Designing a nanobody against an RNA-binding S4 domain-containing protein

The target is an RNA-binding S4 domain-containing protein from Actinomycetaceae, possibly just one domain of it: MDLPEIEVSLPIKLGQFVKLASLAESGAQARELIQDGCIKVNGEEETRRGYQLSAGDVVELDVPGTRLAVRVAAL

The starting binder is this nanobody, numbered sequentially along its chain: EVQLVESGGGLVQPGGSLRLSCAASGGKKIVGGLGWFRQAPGKEREFVAAILWFGSRTAYADSVKGRFTISADNSKNTAYLQMNSLKPEDTAVYYCAKKNPGSGYDWGQGTLVTVSS

Every structure and outcome here comes from computer prediction, not measurement.

Does changing the binder from G to V at position 33 and S to D at position 56 weaken its interaction with the target? No, the predicted interaction tightens, and this variant becomes the running best. In CDR1, G33 only grazes target C38 and V63, whereas V33 rests against both, plausibly filling a hydrophobic gap. In CDR2, D56 keeps the backbone hydrogen bond to target E25 but brings like charges together. The pair wins despite that and some lost contacts, including the salt bridge from binder K99 to target E45.

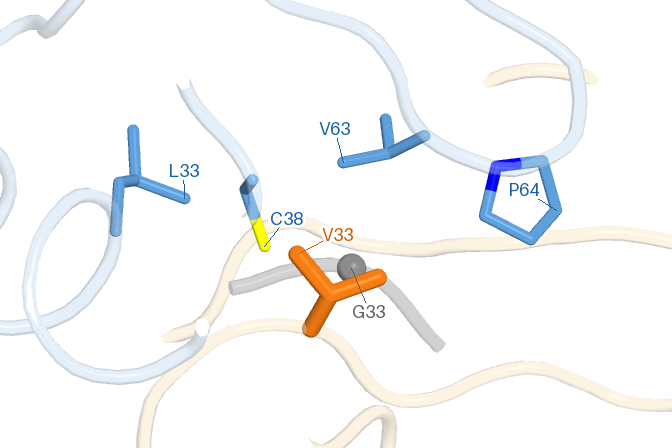
G to V at position 33, with the old side chain gray, the new one orange and target L33, C38, V63 and P64 blue. Only one of the repeated predictions is pictured each time, with dashes for its possible hydrogen bonds; a bond that most other predictions lack is treated as absent in the text.

Is G to R at binder position 55 a neutral change as far as binding goes? No, it is predicted to be detrimental. G55, in CDR2, lightly brushes target E25 and Q29. Arginine might seem a natural partner for E25, but the variant cannot be placed reliably on the target. The loop may need glycine's small size or flexibility.

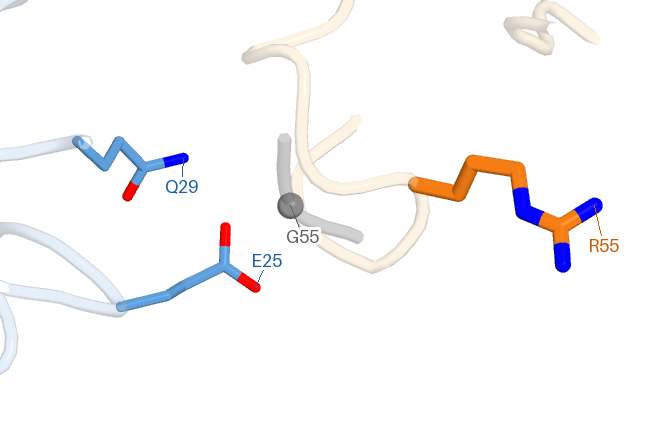
G to R at position 55, laid onto the earlier design's pose, with target E25 and Q29.

True or false: a binder with G to K at position 32 and F to S at position 54 would outperform the running best. False, it is predicted to underperform badly. G32 in CDR1 just reaches target E32 and D36, and F54 in CDR2 just reaches target Q29. After the substitutions, the binding arrangement becomes uncertain. Lysine may be too large for its spot despite the nearby acids, but either change could be responsible.

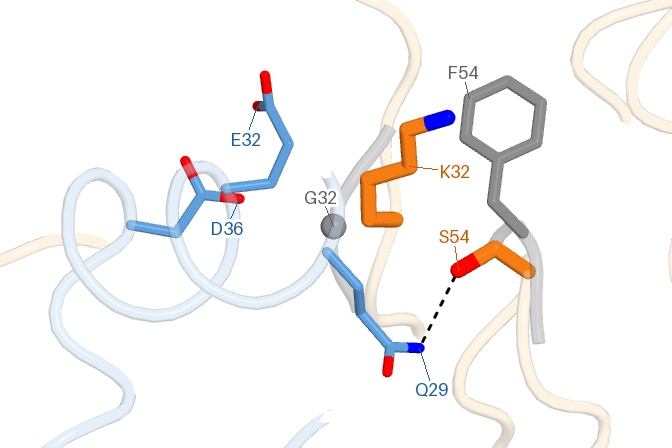
G to K at position 32 and F to S at position 54, with target Q29, E32 and D36.

May I ask whether Y to I at binder position 105 is bad news for binding? Yes, the prediction is bad news. Y105 in CDR3 lies against target P64, and with isoleucine no dependable complex emerges. Aromatic rings pair well with proline, and a branched side chain may replace neither that fit nor tyrosine's support for its own loop.

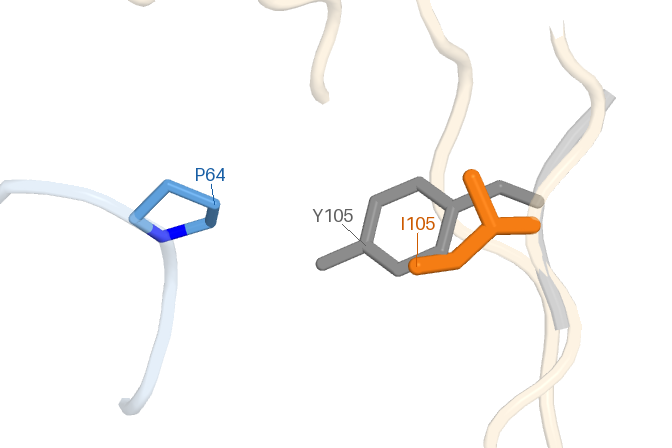
Y to I at position 105, with target P64.

Do L to I at binder position 52 and N to K at position 100 weaken the interaction? No, the predicted interaction is essentially unaffected, and the running best stays. In CDR2, L52 leans on target L33, while I52 leans on target Q29, trading one helix contact for another. In CDR3, K100 makes only the glancing contact with target D36 that N100 does, so its charge finds no salt bridge.

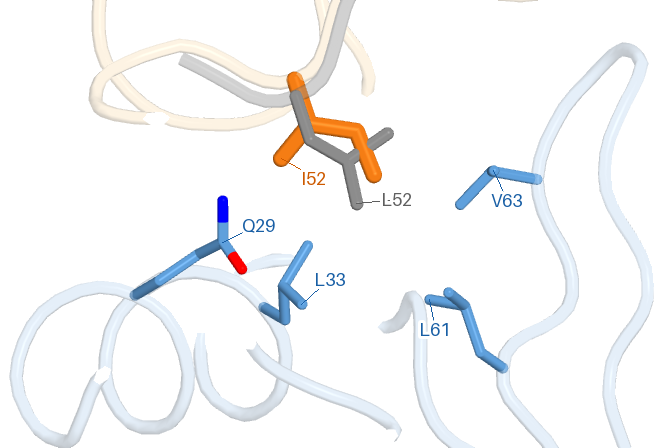
L to I at position 52, with target Q29, L33, L61 and V63.

Is the pairing of L to Q at binder position 52 and Y to D at position 105 neutral for binding? No, it is predicted to be highly detrimental. The running best sets L52 against target L33 and Y105 against target P64, while the variant has no trustworthy placement. Both substitutions offer polar groups to nonpolar partners, a likely cost, though their shares cannot be separated.

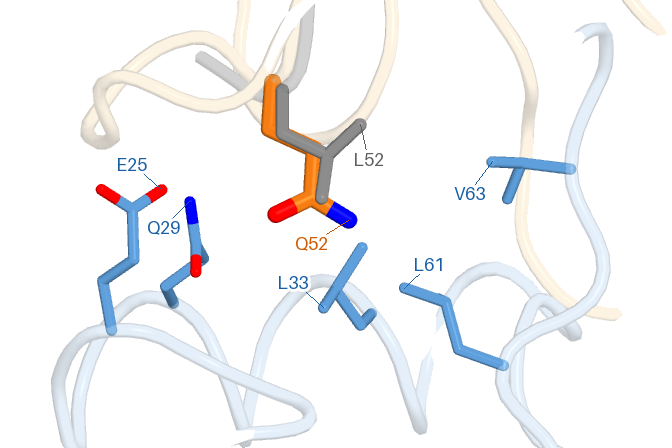
L to Q at position 52, laid onto the earlier design's pose, with target E25, Q29, L33, L61 and V63.

True or false: D to Y at binder position 56 with P to Y at position 101 would beat the running best. False, the variant is expected to fall far behind. D56 bonds through its backbone to target E25, and P101 in CDR3 sits against target D36. With both tyrosines, the model cannot settle on a complex. Any relief from removing the like charge is apparently outweighed, perhaps by crowding or the loss of proline's rigidity.

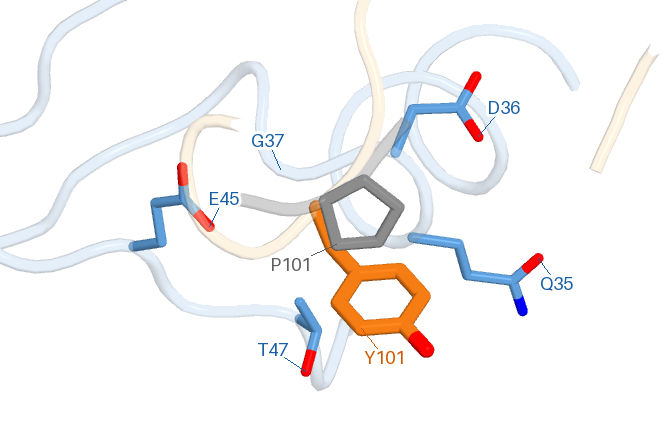
P to Y at position 101, with target Q35, D36, G37, E45 and T47.

Would you say R to H at binder position 57 is bad news? Yes, very bad news for predicted binding. R57 in CDR2 hydrogen bonds to the backbone of target S22 and L23, bonds through its own backbone to target E25, and lies against target L61. The histidine variant has no clear seat on the target. Shorter and mostly uncharged, histidine probably cannot reproduce arginine's reach and multiple hydrogen bonds.

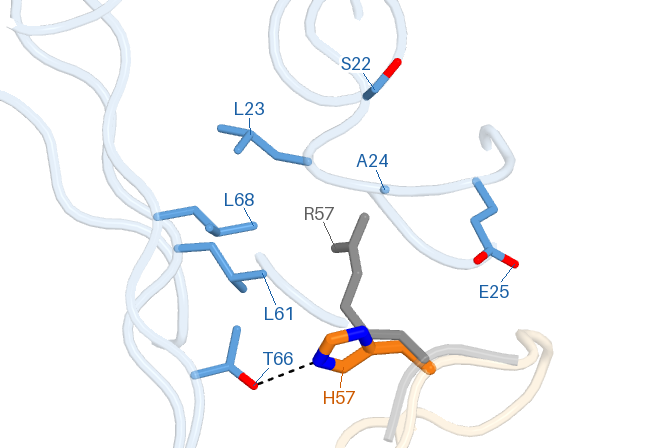
R to H at position 57, with target residues including S22, L23, E25 and L61.

Do K to R at binder position 98 and G to N at position 102 weaken the interaction? Yes, they weaken it in the prediction. Both lie in CDR3. R98 keeps lysine's salt bridge with target D36, N102 keeps glycine's backbone hydrogen bond to target E45, and binder K99 even regains its salt bridge with E45. These contacts do not explain the decline.

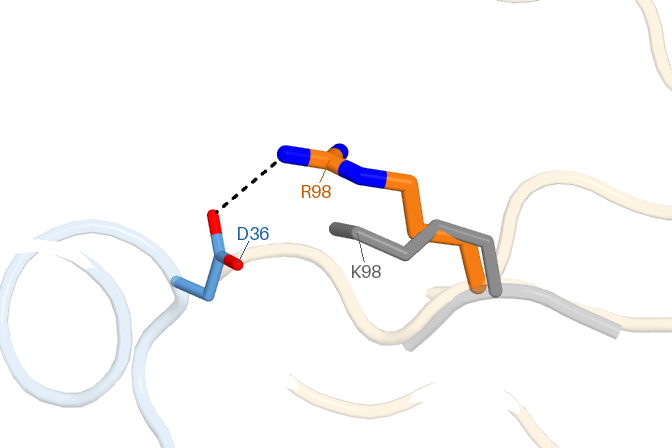
K to R at position 98, with target D36.

Are K to R at binder position 29 and V to S at position 31, taken together, neutral for binding? No, they are predicted to be beneficial, and both enter the running best. In CDR1, neither K29 nor R29 holds a steady contact with the target, and S31 rests against target E32 as V31 does. A small hydroxyl-bearing side chain may suit this acidic helix better, but the contacts do not reveal which substitution helps.

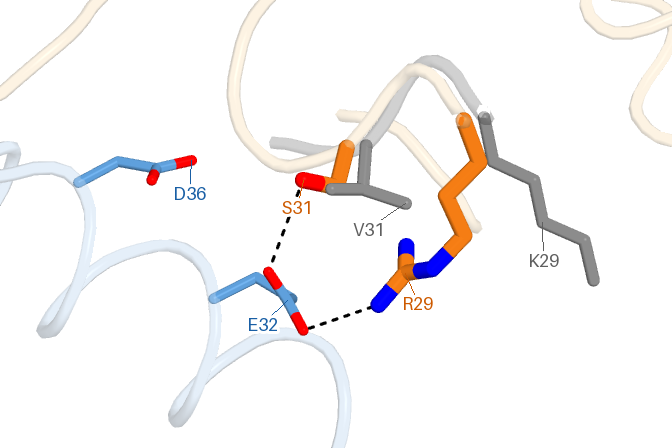
V to S at position 31 and K to R at position 29, with target E32 and D36.

True or false: F to G at binder position 54 would outperform the running best. True, it is predicted to do so, and it becomes the new running best. Both residues only skim target Q29, so the ring offers little directly. Elsewhere, binder R57 gains packing and a backbone hydrogen bond with target E25, and binder K99 bonds to the backbone of target G37, while binder Y105 leaves target P64. Glycine may let CDR2 settle more comfortably.

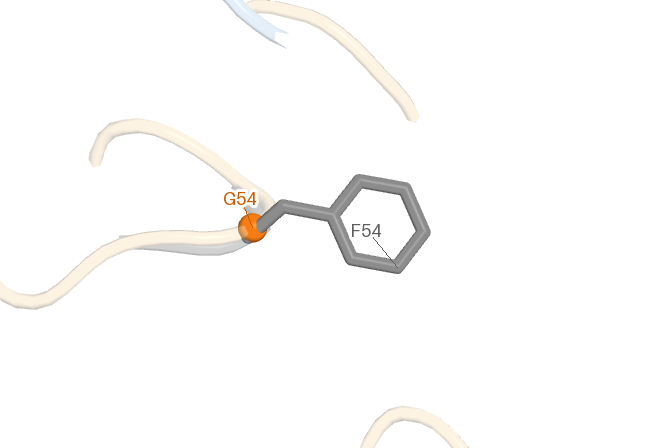
F to G at position 54, with no target residue close enough to be drawn.

If you don't mind my asking, is P to A at binder position 101 bad news? Yes, predicted binding suffers greatly. Proline's packing against target D36 gives way to a hydrogen bond between the two backbones. Meanwhile binder R57 loses its packing with target E25, and binder K99 with target V63. Proline probably holds CDR3 in a useful shape, which one new hydrogen bond cannot make up for.

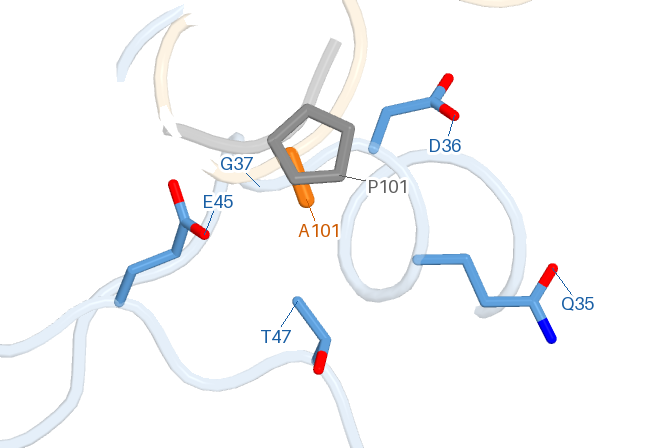
P to A at position 101, with target Q35, D36, G37, E45 and T47.

Do N to R at binder position 100 and S to N at position 103 weaken the interaction? No, it is computed to be about the same, so neither is kept. In CDR3, R100 turns a faint contact with target D36 into a salt bridge, and N103 brushes target E45 where serine has no steady partner. Binder L52, however, stops resting against target Q29. Since binder K98 already pairs with D36, another positive charge may add little.

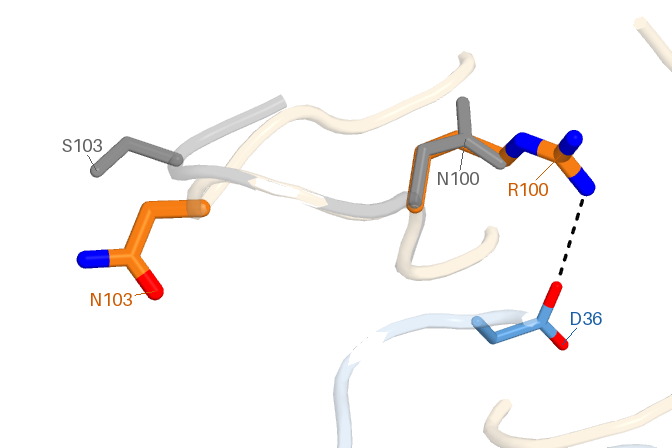
N to R at position 100 and S to N at position 103, with target D36.

Is G to S at binder position 55 together with P to A at position 101 a neutral change? No, it is predicted to be severely detrimental. S55 loses glycine's light contact with target E25 and Q29, and A101 again swaps packing for a backbone bond with target D36. Nonpolar contacts shuffle too: binder V33 moves from target C38 to P64, which binder framework residues F37 and F47 release. The alanine alone causes a large drop, so it could account for this one.

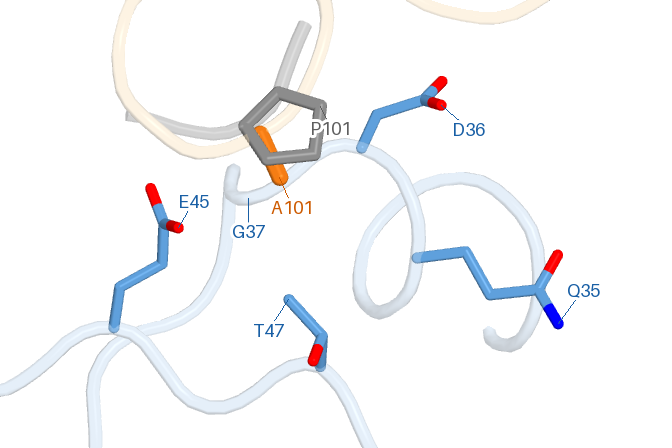
P to A at position 101, with target Q35, D36, G37, E45 and T47.

True or false: G to S at binder position 55, on its own, would outperform the running best. False, it is expected to underperform. Serine now nestles against target E25 and hydrogen bonds to target Q29, where glycine hardly reaches either. But binder D56 and R57 both lose their backbone bonds to E25, and R57 its packing there. Even a small side chain seems to disturb the loop.

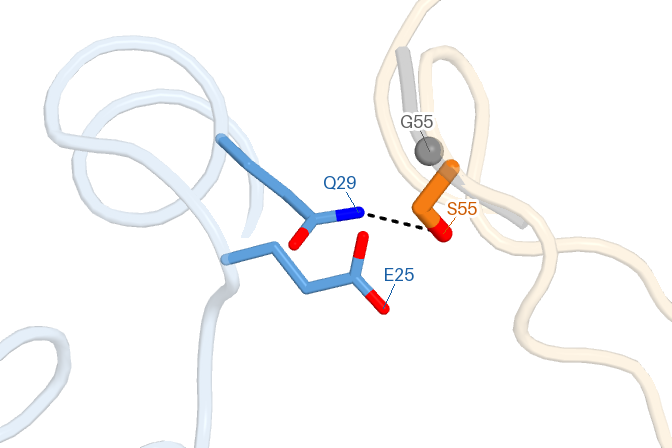
G to S at position 55, with target E25 and Q29.

May I ask whether L to N at binder position 52 is bad news for binding? Yes, the model says it is. L52 lies against target Q29 and L33 and makes a backbone hydrogen bond to Q29, whereas N52 only grazes those two and target L61. Binder D56 also ends up near the like charge of target E25. Together with the earlier isoleucine and glutamine variants, this suggests that position 52 needs hydrophobic bulk.

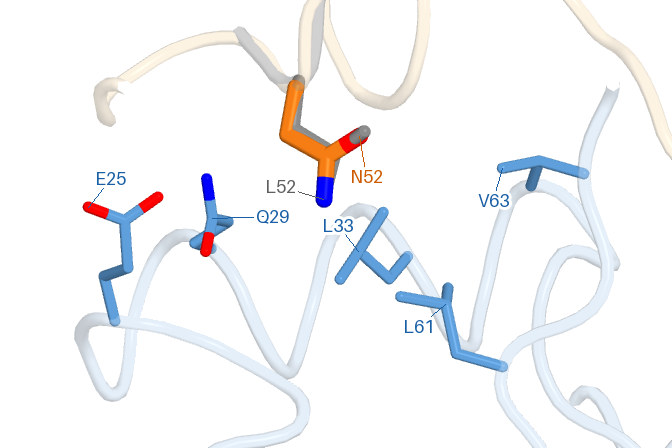
L to N at position 52, with target E25, Q29, L33, L61 and V63.

Do S to G at binder position 31 and D to G at position 56 weaken the interaction? No, the predicted interaction is essentially unchanged, and the running best stands. G31 gives up serine's packing with target E32 and its hydrogen bond to target D36, while G56 gives up the backbone bond to target E25. Binder G55 gains a backbone bond to target Q29, and binder Y105 returns to target P64. These gains may offset the losses, which extend to some contacts of binder L52 and R57.

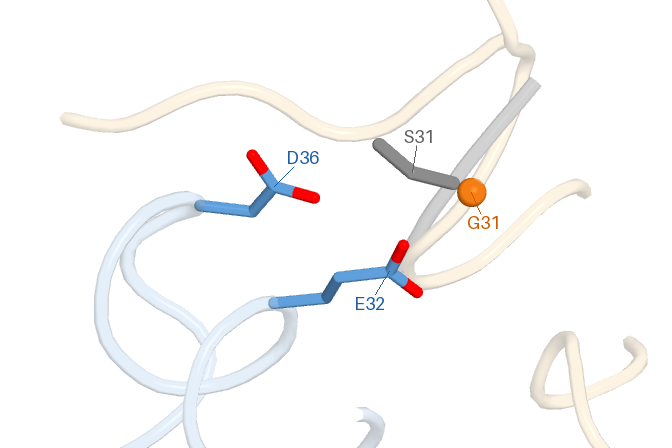
S to G at position 31, with target E32 and D36.

Is S to R at binder position 31 with K to R at position 99 neutral for binding? No, it is detrimental in the prediction. R31 stays against target E32 and replaces the hydrogen bond to target D36 with a salt bridge. In CDR3, R99 keeps lysine's contact with target C38 but loses the one with target V63 and the bond to the backbone of target G37. Lysine's slimmer tip may fit better, though neither substitution is tested alone.

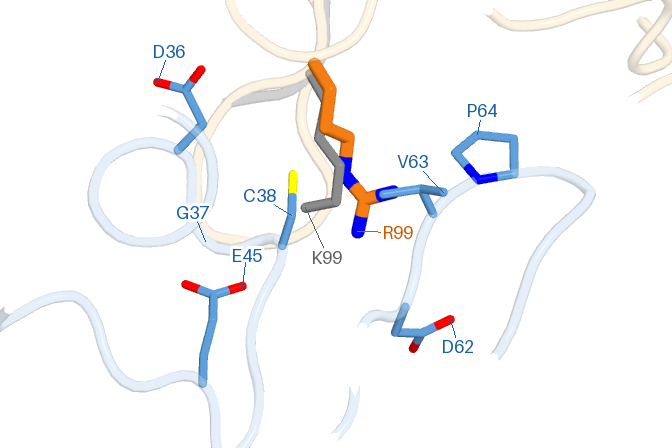
K to R at position 99, with target residues including G37, C38, E45 and V63.

True or false: S to K at binder position 31 with G to L at position 55 would outperform the running best. False, it is predicted to do far worse. K31 still meets target E32 but loses the hydrogen bond to target D36. L55 presses against target E25 and Q29, more than glycine does, yet binder D56 and R57 lose their backbone bonds to E25. That echoes the lone serine at position 55, although the lysine may also contribute.

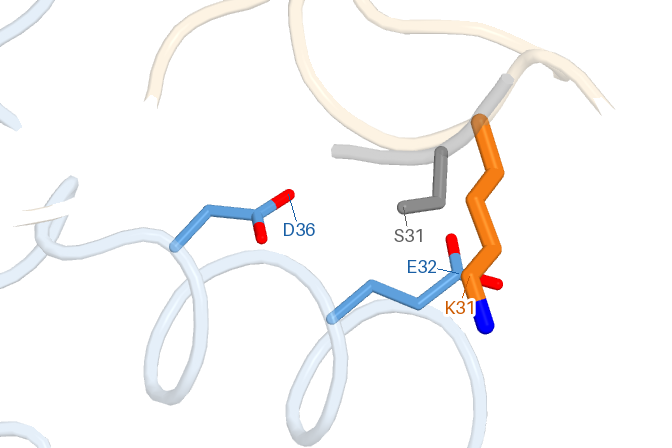
S to K at position 31, with target E32 and D36.

The best design overall carries K to R at position 29, V to S at position 31, G to V at position 33, F to G at position 54 and S to D at position 56. Its interface is modelled with confidence, and it is predicted to bind far better than the start: EVQLVESGGGLVQPGGSLRLSCAASGGKRISGVLGWFRQAPGKEREFVAAILWGGDRTAYADSVKGRFTISADNSKNTAYLQMNSLKPEDTAVYYCAKKNPGSGYDWGQGTLVTVSS

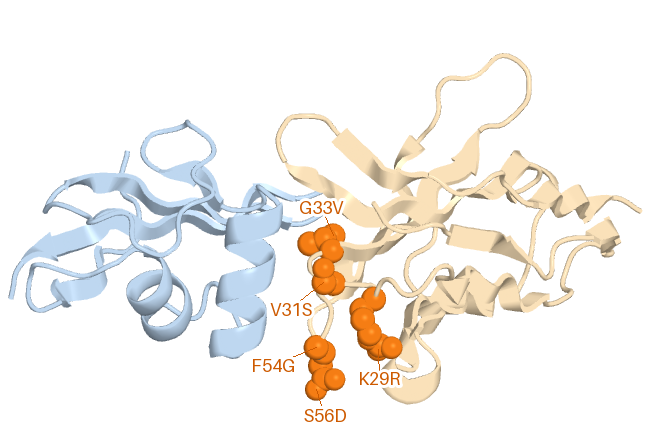
The whole final complex, with the target pale blue, the binder pale orange and the side chains that differ from the start as orange spheres.

The predictions favor a binder that covers the target's nonpolar residues with nonpolar side chains: V33 against target C38 and V63, L52 against target L33 and Q29, and framework F37 and F47 against target P64. Tyrosine is preferred to isoleucine at binder position 105, even though its contact with target P64 comes and goes.

Around that patch, they favor well-placed polar contacts and particular loop shapes. In CDR2, binder R57 reaches the backbone of target S22 and L23, while glycines at 54 and 55 appear to help the loop's backbone bond to target E25. In CDR3, binder K98 pairs with target D36, K99 spans target G37, C38 and V63, P101 rests against target D36, and G102 bonds to target E45. Small residues at binder positions 31 and 32 suit the helix bearing target E32 and D36.

The predictions argue against replacing binder G55, R57 or P101, and against a polar side chain at position 52. Acidic as this surface is, no variant that introduces a new positive charge improves predicted binding, and an added hydrogen bond or salt bridge counts for little when the neighboring contacts slip.